Nanobody edits against IscX

The target was the Fe-S cluster assembly protein IscX from Planctomycetota, possibly a single domain of it: MGQDETFGWLDVELIGELLAQRHPTIDPLRVRFTQLRGLVEGLAGFVPDPEHPVNEKILETIQANWIEAKSDLRGGDEDDDGEE

The starting nanobody, numbered sequentially rather than by an antibody scheme, was: QVQLVESGGGLVQAGGSLRLSCAASGRASYLGTSGWFRQAPGKEREFVAAIRLKRGSTYYADSVKGRFTISRDNAKNTVYLQMNSLKPEDTAVYYCAASYRRIRIVSDEGKYSYWGQGTQVTVSS

Co-folded model of the target and the binder:
Amino acid sequence: MGQDETFGWLDVELIGELLAQRHPTIDPLRVRFTQLRGLVEGLAGFVPDPEHPVNEKILETIQANWIEAKSDLRGGDEDDDGEE
Amino acid sequence: QVQLVESGGGLVQAGGSLRLSCAASGRASYLGTSGWFRQAPGKEREFVAAIRLKRGSTYYADSVKGRFTISRDNAKNTVYLQMNSLKPEDTAVYYCAASYRRIRIVSDEGKYSYWGQGTQVTVSS
């Protein structure tokens, strides 16, 4: 299993981006942490590492990254509108 | 996590060419955006070029359009900056940057999470 194709609980920035892409209509602030854990575990490529178990700090960080990633994805279709 | 390593910098005569490489390691296959920034002595760091890694869309600062080409090799997790018709004002440390995010405004350096150490490009007249 190649490192480039899987990720785990410590990949909090990547998880935030993937949640924003996969669940564009979910408000991250309305998701309880037990539900958040389930959403992360449902992401393709997620493989938990027993040596790095999830905790509340990790989930808080994922939630923050999800909020930020969702803001960046507004208008995120195939166009190339990368101006300032 | 992602680590970025630049290479290909050096000394070149005005009118010459260089090709910079940015090799990404770690969880690099998930990267969404990569770009190049540069900083000349005594100046603020400025945007040079960016590429959206999934779709291949490219973006350039006005000062380099037509002379520089950004490209990618996703199989190698590597991004390139081909720099042609170099001018003394292109002299700078060039930094590779990347993010998992799409990044709406690709010139906003604050949106890039990962940065290389930089490679010096010096263009003599």

All structures and binding effects were computed, not measured.

Round 1 combined R52→K, Y100→R and K111→R. In CDR3, Y100 had rested against target E13 and L14, and K111 had paired with target D72; R52, in CDR2, had no steady partner. Predicted affinity went down, and the start remained the parent sequence. The variant could not be placed reliably on the target, perhaps because arginine replaced a ring beside a leucine.

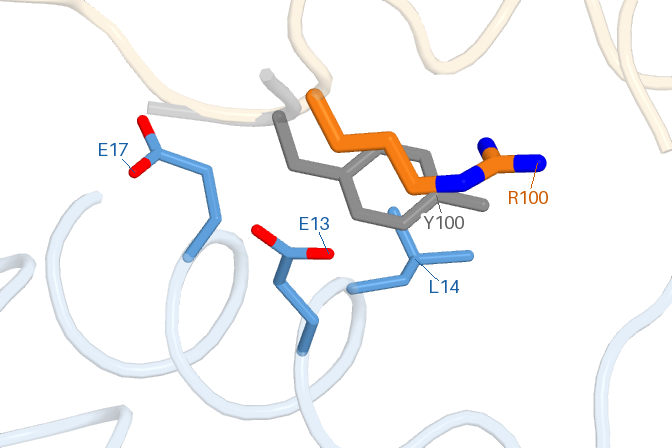
Y100→R near target E13, L14 and E17, with the old side chain gray, the new one orange and target residues blue. Here and below, any dashes link polar atoms that lie close in one sampled model; some don't hold up in repeat predictions, and the text doesn't count them.

Round 2 paired Y100→K, at the same E13 and L14 contact, with R55→H at an unengaged CDR2 position. The complex was predicted to form far less readily, and the edits were dropped. Again no reliable placement emerged, hinting that position 100 needed a ring more than a charge, even beside a glutamate.

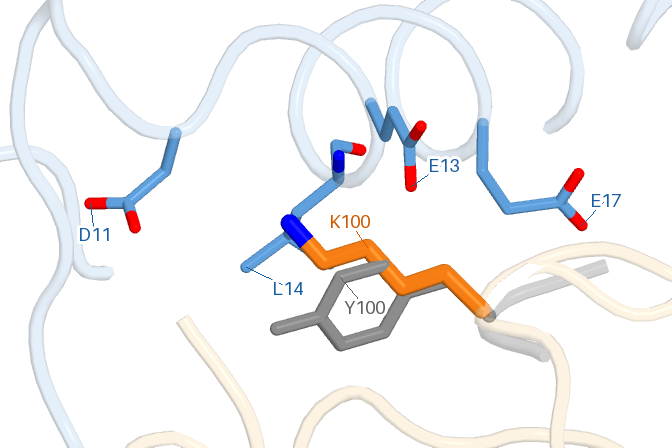
Y100→K, overlaid on the parent's pose, near target D11, E13, L14 and E17.

Round 3 made S57→N in CDR2 and V106→N in CDR3, where neither residue had a lasting target contact. The edits were predicted to be about neutral, and the parent stayed. Neither asparagine found a partner, which probably explains the indifference.

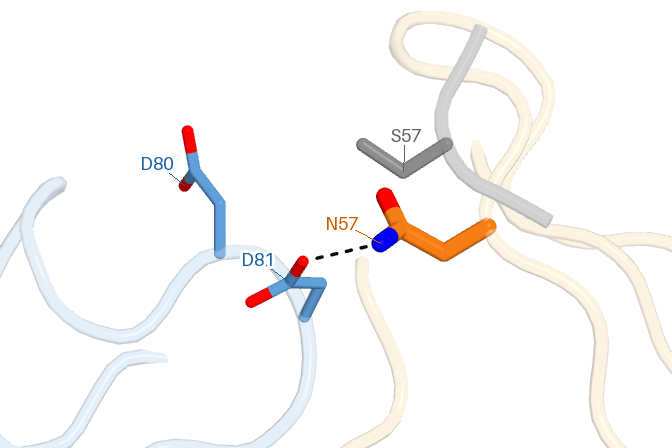
S57→N near target D80 and D81.

Round 4 tried K111→H and Y114→K, replacing the salt bridge to target D72 and a hydrogen bond to target E13. The variant was expected to bind much as before and was not kept. H111 only grazed D72, while K114 formed a salt bridge with E13, so the changes may have cancelled.

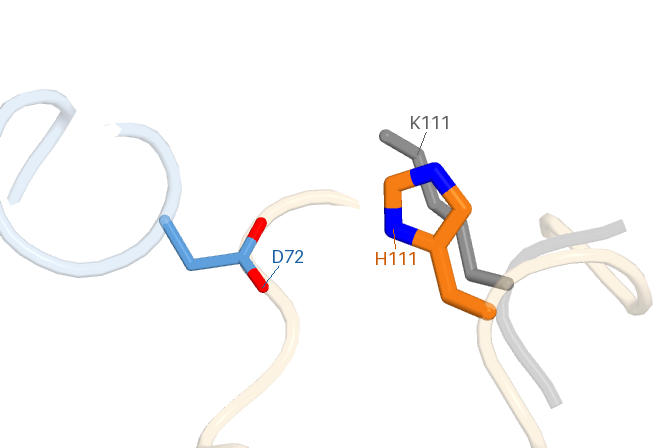
K111→H beside target D72.

Round 5 made R55→K and Y59→H in CDR2, where R55 had been free and Y59 had leaned on target D80. The prediction was a gain, and this became the parent sequence. K55 paired with target D77 and D80, while H59 hydrogen-bonded to target D81 and the D79 backbone. Binder R52 and R102 also gained salt bridges, to D80 and D77 respectively. Cations and hydrogen-bond donors plausibly suited this acidic tail.

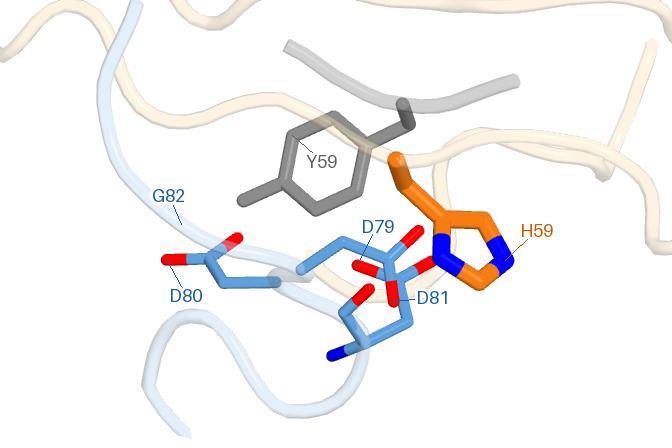
Y59→H beside target D79, D80, D81 and G82.

Round 6 combined Y100→N, R101→A and Y114→F in CDR3. Y100 had covered target E13 and L14, R101 had paired with target E68, and Y114 had only brushed E13. Predicted affinity fell sharply, and the edits were discarded. No dependable pose remained, probably because a ring and a salt bridge were removed together.

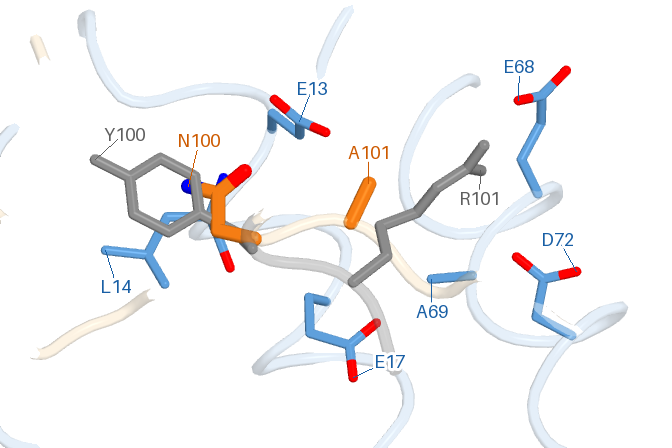
Y100→N and R101→A, overlaid on the parent's pose, near target E13, L14, E68 and D72.

Round 7 made Y30→L in CDR1 and S113→K in CDR3. Y30 had lain against target E5, F7 and L14 and hydrogen-bonded to the E5 backbone; S113 had hydrogen-bonded to target E13. The modelled complex formed less readily, so the parent stood. L30 reached only L14, and K113 touched E13 without the hydrogen bond. Leucine was likely a poor substitute for the broad ring, though either edit could have been costly.

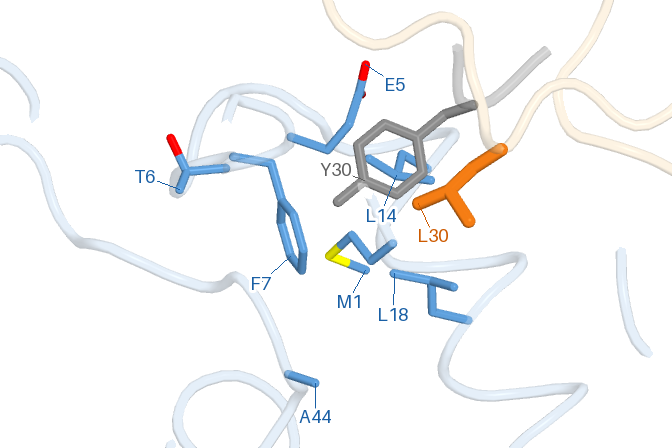
Y30→L among target E5, F7 and L14.

Round 8 combined S113→K, again at the E13 contact, with R102→L. R102 had touched target L73 and paired with target D77. The edits were predicted to be detrimental and were not kept. L102 still met L73, and K113 now bridged to E13, but the pose shifted and binder R52 lost its salt bridges to D77 and D80. Position 102 seemed to need charge as well as an aliphatic stem.

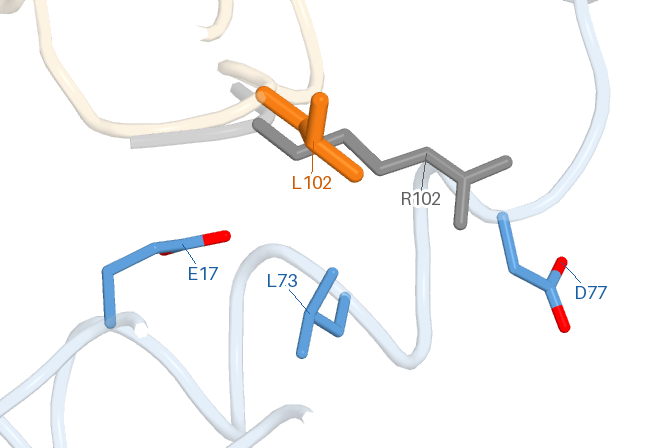
R102→L near target E17, L73 and D77.

Round 9 made R27→K in CDR1 and I105→R in CDR3. R27 had contacted target T6 and F7 and paired with D11, whereas I105 had just reached target D79. The variant was expected to bind better and became the parent sequence. K27 kept F7 and the D11 salt bridge, R105 paired with target E78, and binder R104 gained backbone bonds to G76 and E78. A cation probably fitted this acidic stretch better than isoleucine, although the lysine may also have contributed.

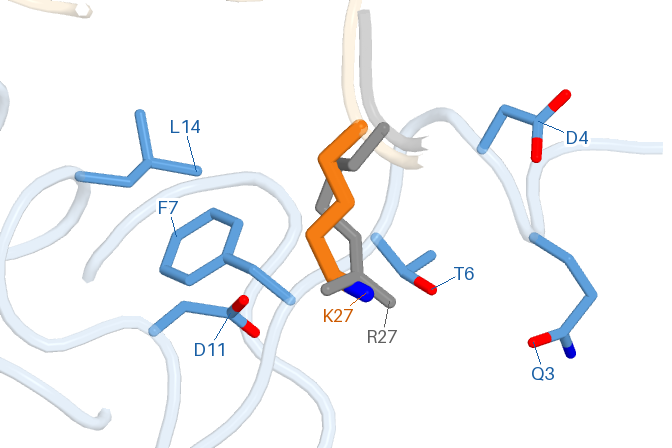
R27→K near target T6, F7 and D11.

Round 10 combined K27→R, R102→L and E109→P. K27 had engaged target F7 and D11. R102 had paired with target D77 and hydrogen-bonded to the backbone of D72, L73 and G75, while E109, in CDR3, had been unengaged. The prediction was a large loss, and the parent stood. The variant had no trustworthy placement. Leucine could not supply the arginine's polar bonds, and proline may have distorted the loop.

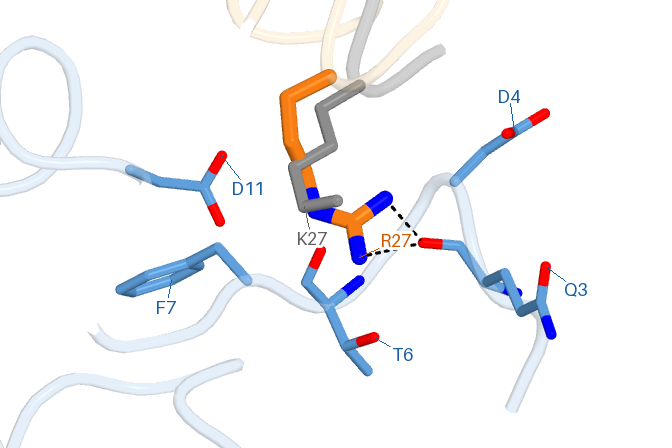
K27→R near target T6, F7 and D11.

Round 11 made Y100→F and R104→H in CDR3. Y100 had sat on target E13 and L14, and R104 had run along target D72, G75 and G76 to pair with E78. Predicted affinity rose sharply, giving a new parent sequence. F100 kept the tyrosine's contacts, suggesting that the hydroxyl was dispensable. H104 gave up E78 but hydrogen-bonded to D72 and the G75 and G76 backbone. The contacts did not clearly explain so large a gain or show which edit supplied it.

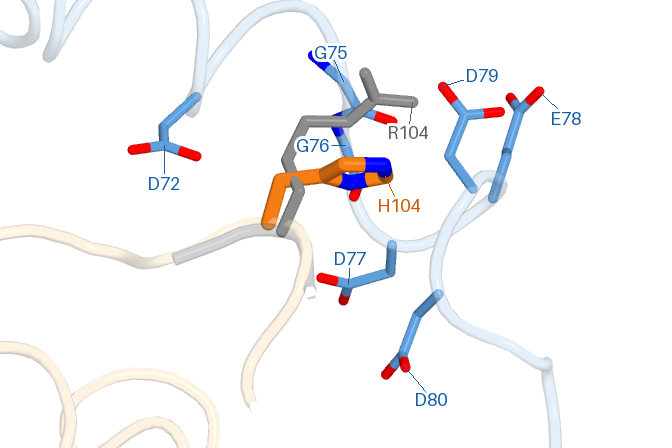
R104→H along target D72, G75, G76 and E78.

Round 12 tried K27→M and Y114→R. K27 had hydrogen-bonded to the backbone of target Q3 and T6 while resting on F7 and D11; Y114 had scarcely reached target E13. The complex was predicted to form much less readily, and both edits were dropped. M27 kept F7 and D11 but lost the hydrogen bonds, and R114 paired with E13. Since lysine at 114 had been tolerated in round 4, the missing charged donor at 27 was the likelier cause.

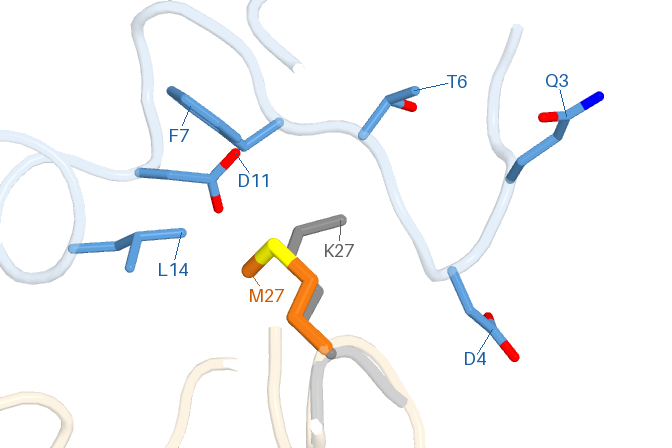
K27→M near target Q3, T6, F7 and D11.

Round 13 made K55→N and R101→Q. K55 had paired with target D77, and R101 had paired with target E68 and hydrogen-bonded to N65. The edits were predicted to be strongly detrimental and were not carried forward. N55 still hydrogen-bonded to D77, but Q101 only skimmed its neighbours, and a new bridge from binder K111 to E68 did not compensate. Neutral amides apparently could not replace cations on so acidic a surface.

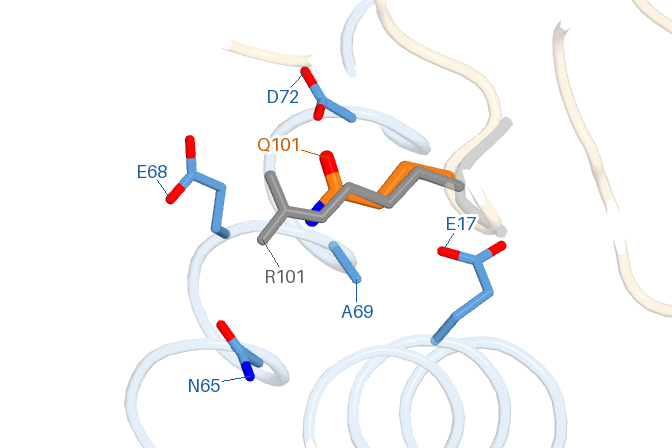
R101→Q near target E17, N65, E68 and D72.

Round 14 combined T58→Y in CDR2 with I103→L and H104→R in CDR3. T58 had no steady partner, I103 had grazed target D72, and H104 had engaged D72, G75 and G76. The variant was expected to bind better and became the parent sequence. Y58 lay along target D81 to E84, with backbone-to-backbone hydrogen bonds to D81 and G82. R104 recovered the E78 salt bridge, while L103 remained peripheral. The ring may have helped hold the tail against CDR2, and the return to arginine suggested that H104 had not been essential.

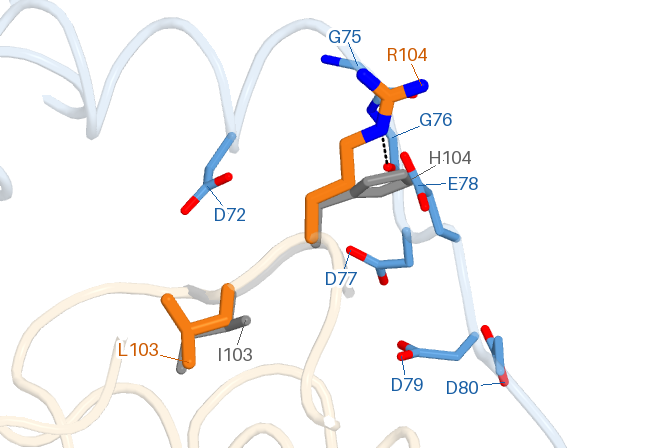
H104→R and I103→L near target D72, G75, G76, D77 and E78.

Round 15 made Y58→T and H59→Y, replacing the ring along target D81 to E84 and the histidine hydrogen-bonded to D81. The prediction was a loss, so the parent stayed. T58 made no lasting contact, Y59 touched D81 without the hydrogen bond, and binder I51 and R52 let go of E84 and D79 respectively. The backbone pairing vanished too, suggesting that it relied on these side chains.

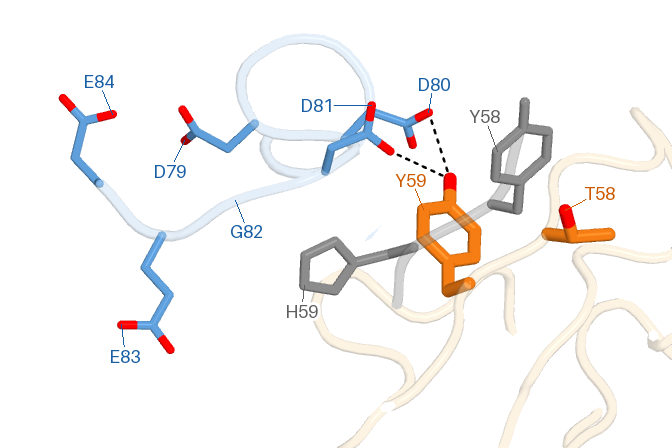
Y58→T and H59→Y along target D79 to E84.

Round 16 paired Y58→N, at that same tail contact, with R105→A, at the salt bridge to target E78. Predicted affinity dropped, and neither edit was kept. Both new residues were unengaged, and binder R52 lost target D77. The shorter side chains probably loosened the tail at both sites.

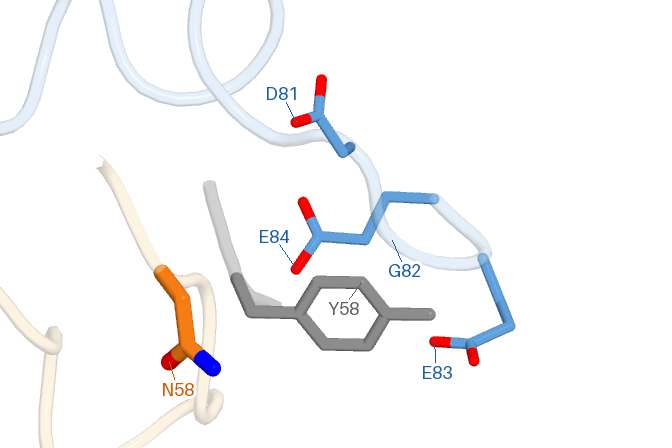
Y58→N beside target D81, G82, E83 and E84.

Round 17 combined K27→R, H59→Y and R105→D. K27 had touched target T6, F7 and D11, H59 had engaged target D79 and D81, and R105 had paired with target E78. The modelled complex formed far less readily, and the parent stood. R27 remained well engaged and paired with D11, but Y59 only brushed D79 and D105 found no partner. Repulsion between the aspartate and the acidic tail likely compounded the loss at 59.

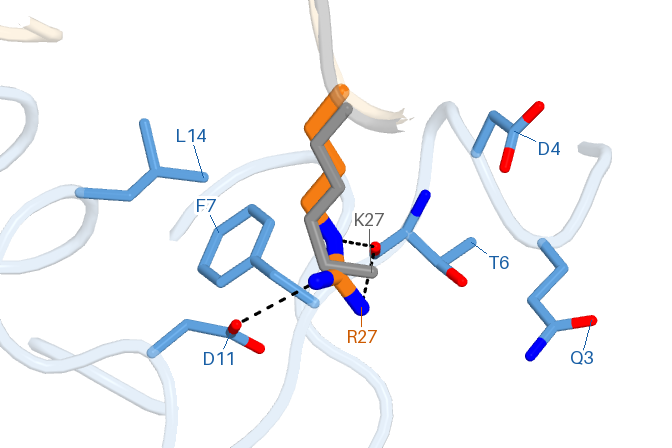
K27→R near target D4, T6, F7 and D11.

The best design was that of round 14, carrying R27→K, R55→K, T58→Y, Y59→H, Y100→F, I103→L and I105→R. It had a confidently modelled interface and was predicted to bind far better than the start: QVQLVESGGGLVQAGGSLRLSCAASGKASYLGTSGWFRQAPGKEREFVAAIRLKKGSYHYADSVKGRFTISRDNAKNTVYLQMNSLKPEDTAVYYCAASFRRLRRVSDEGKYSYWGQGTQVTVSS

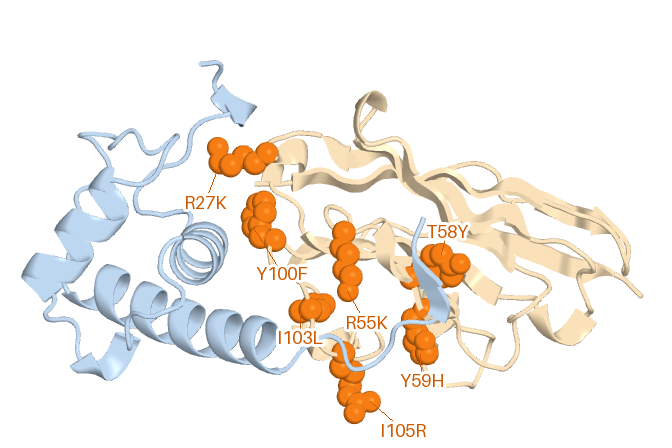
The final complex, with the target pale blue, the binder pale orange and side chains that differ from the start as orange spheres.

The predictions favored a binder that met this target's carboxylates with positive charge and its small hydrophobic patch with aromatic rings, although every edit was tested alongside others. Binder Y30 and F100 covered target F7, L14 and their neighbours, and K27 offered a charged donor near T6 and D11. R101 held target E68 and D72, while R102 spanned L73 and D77. The target's tail, D77 to E84, was best met by the cations R52, K55, R104 and R105, the broad ring of Y58 and the hydrogen bond from H59, with histidine also workable at 104. The predictions disfavored variants that lost the ring at 30, 58 or 100, neutralized 27, 55, 101 or 102, or put alanine or an acid at 105. Positive charge did not help everywhere: variants that added it at 100, 113 or 114 never improved on their parent.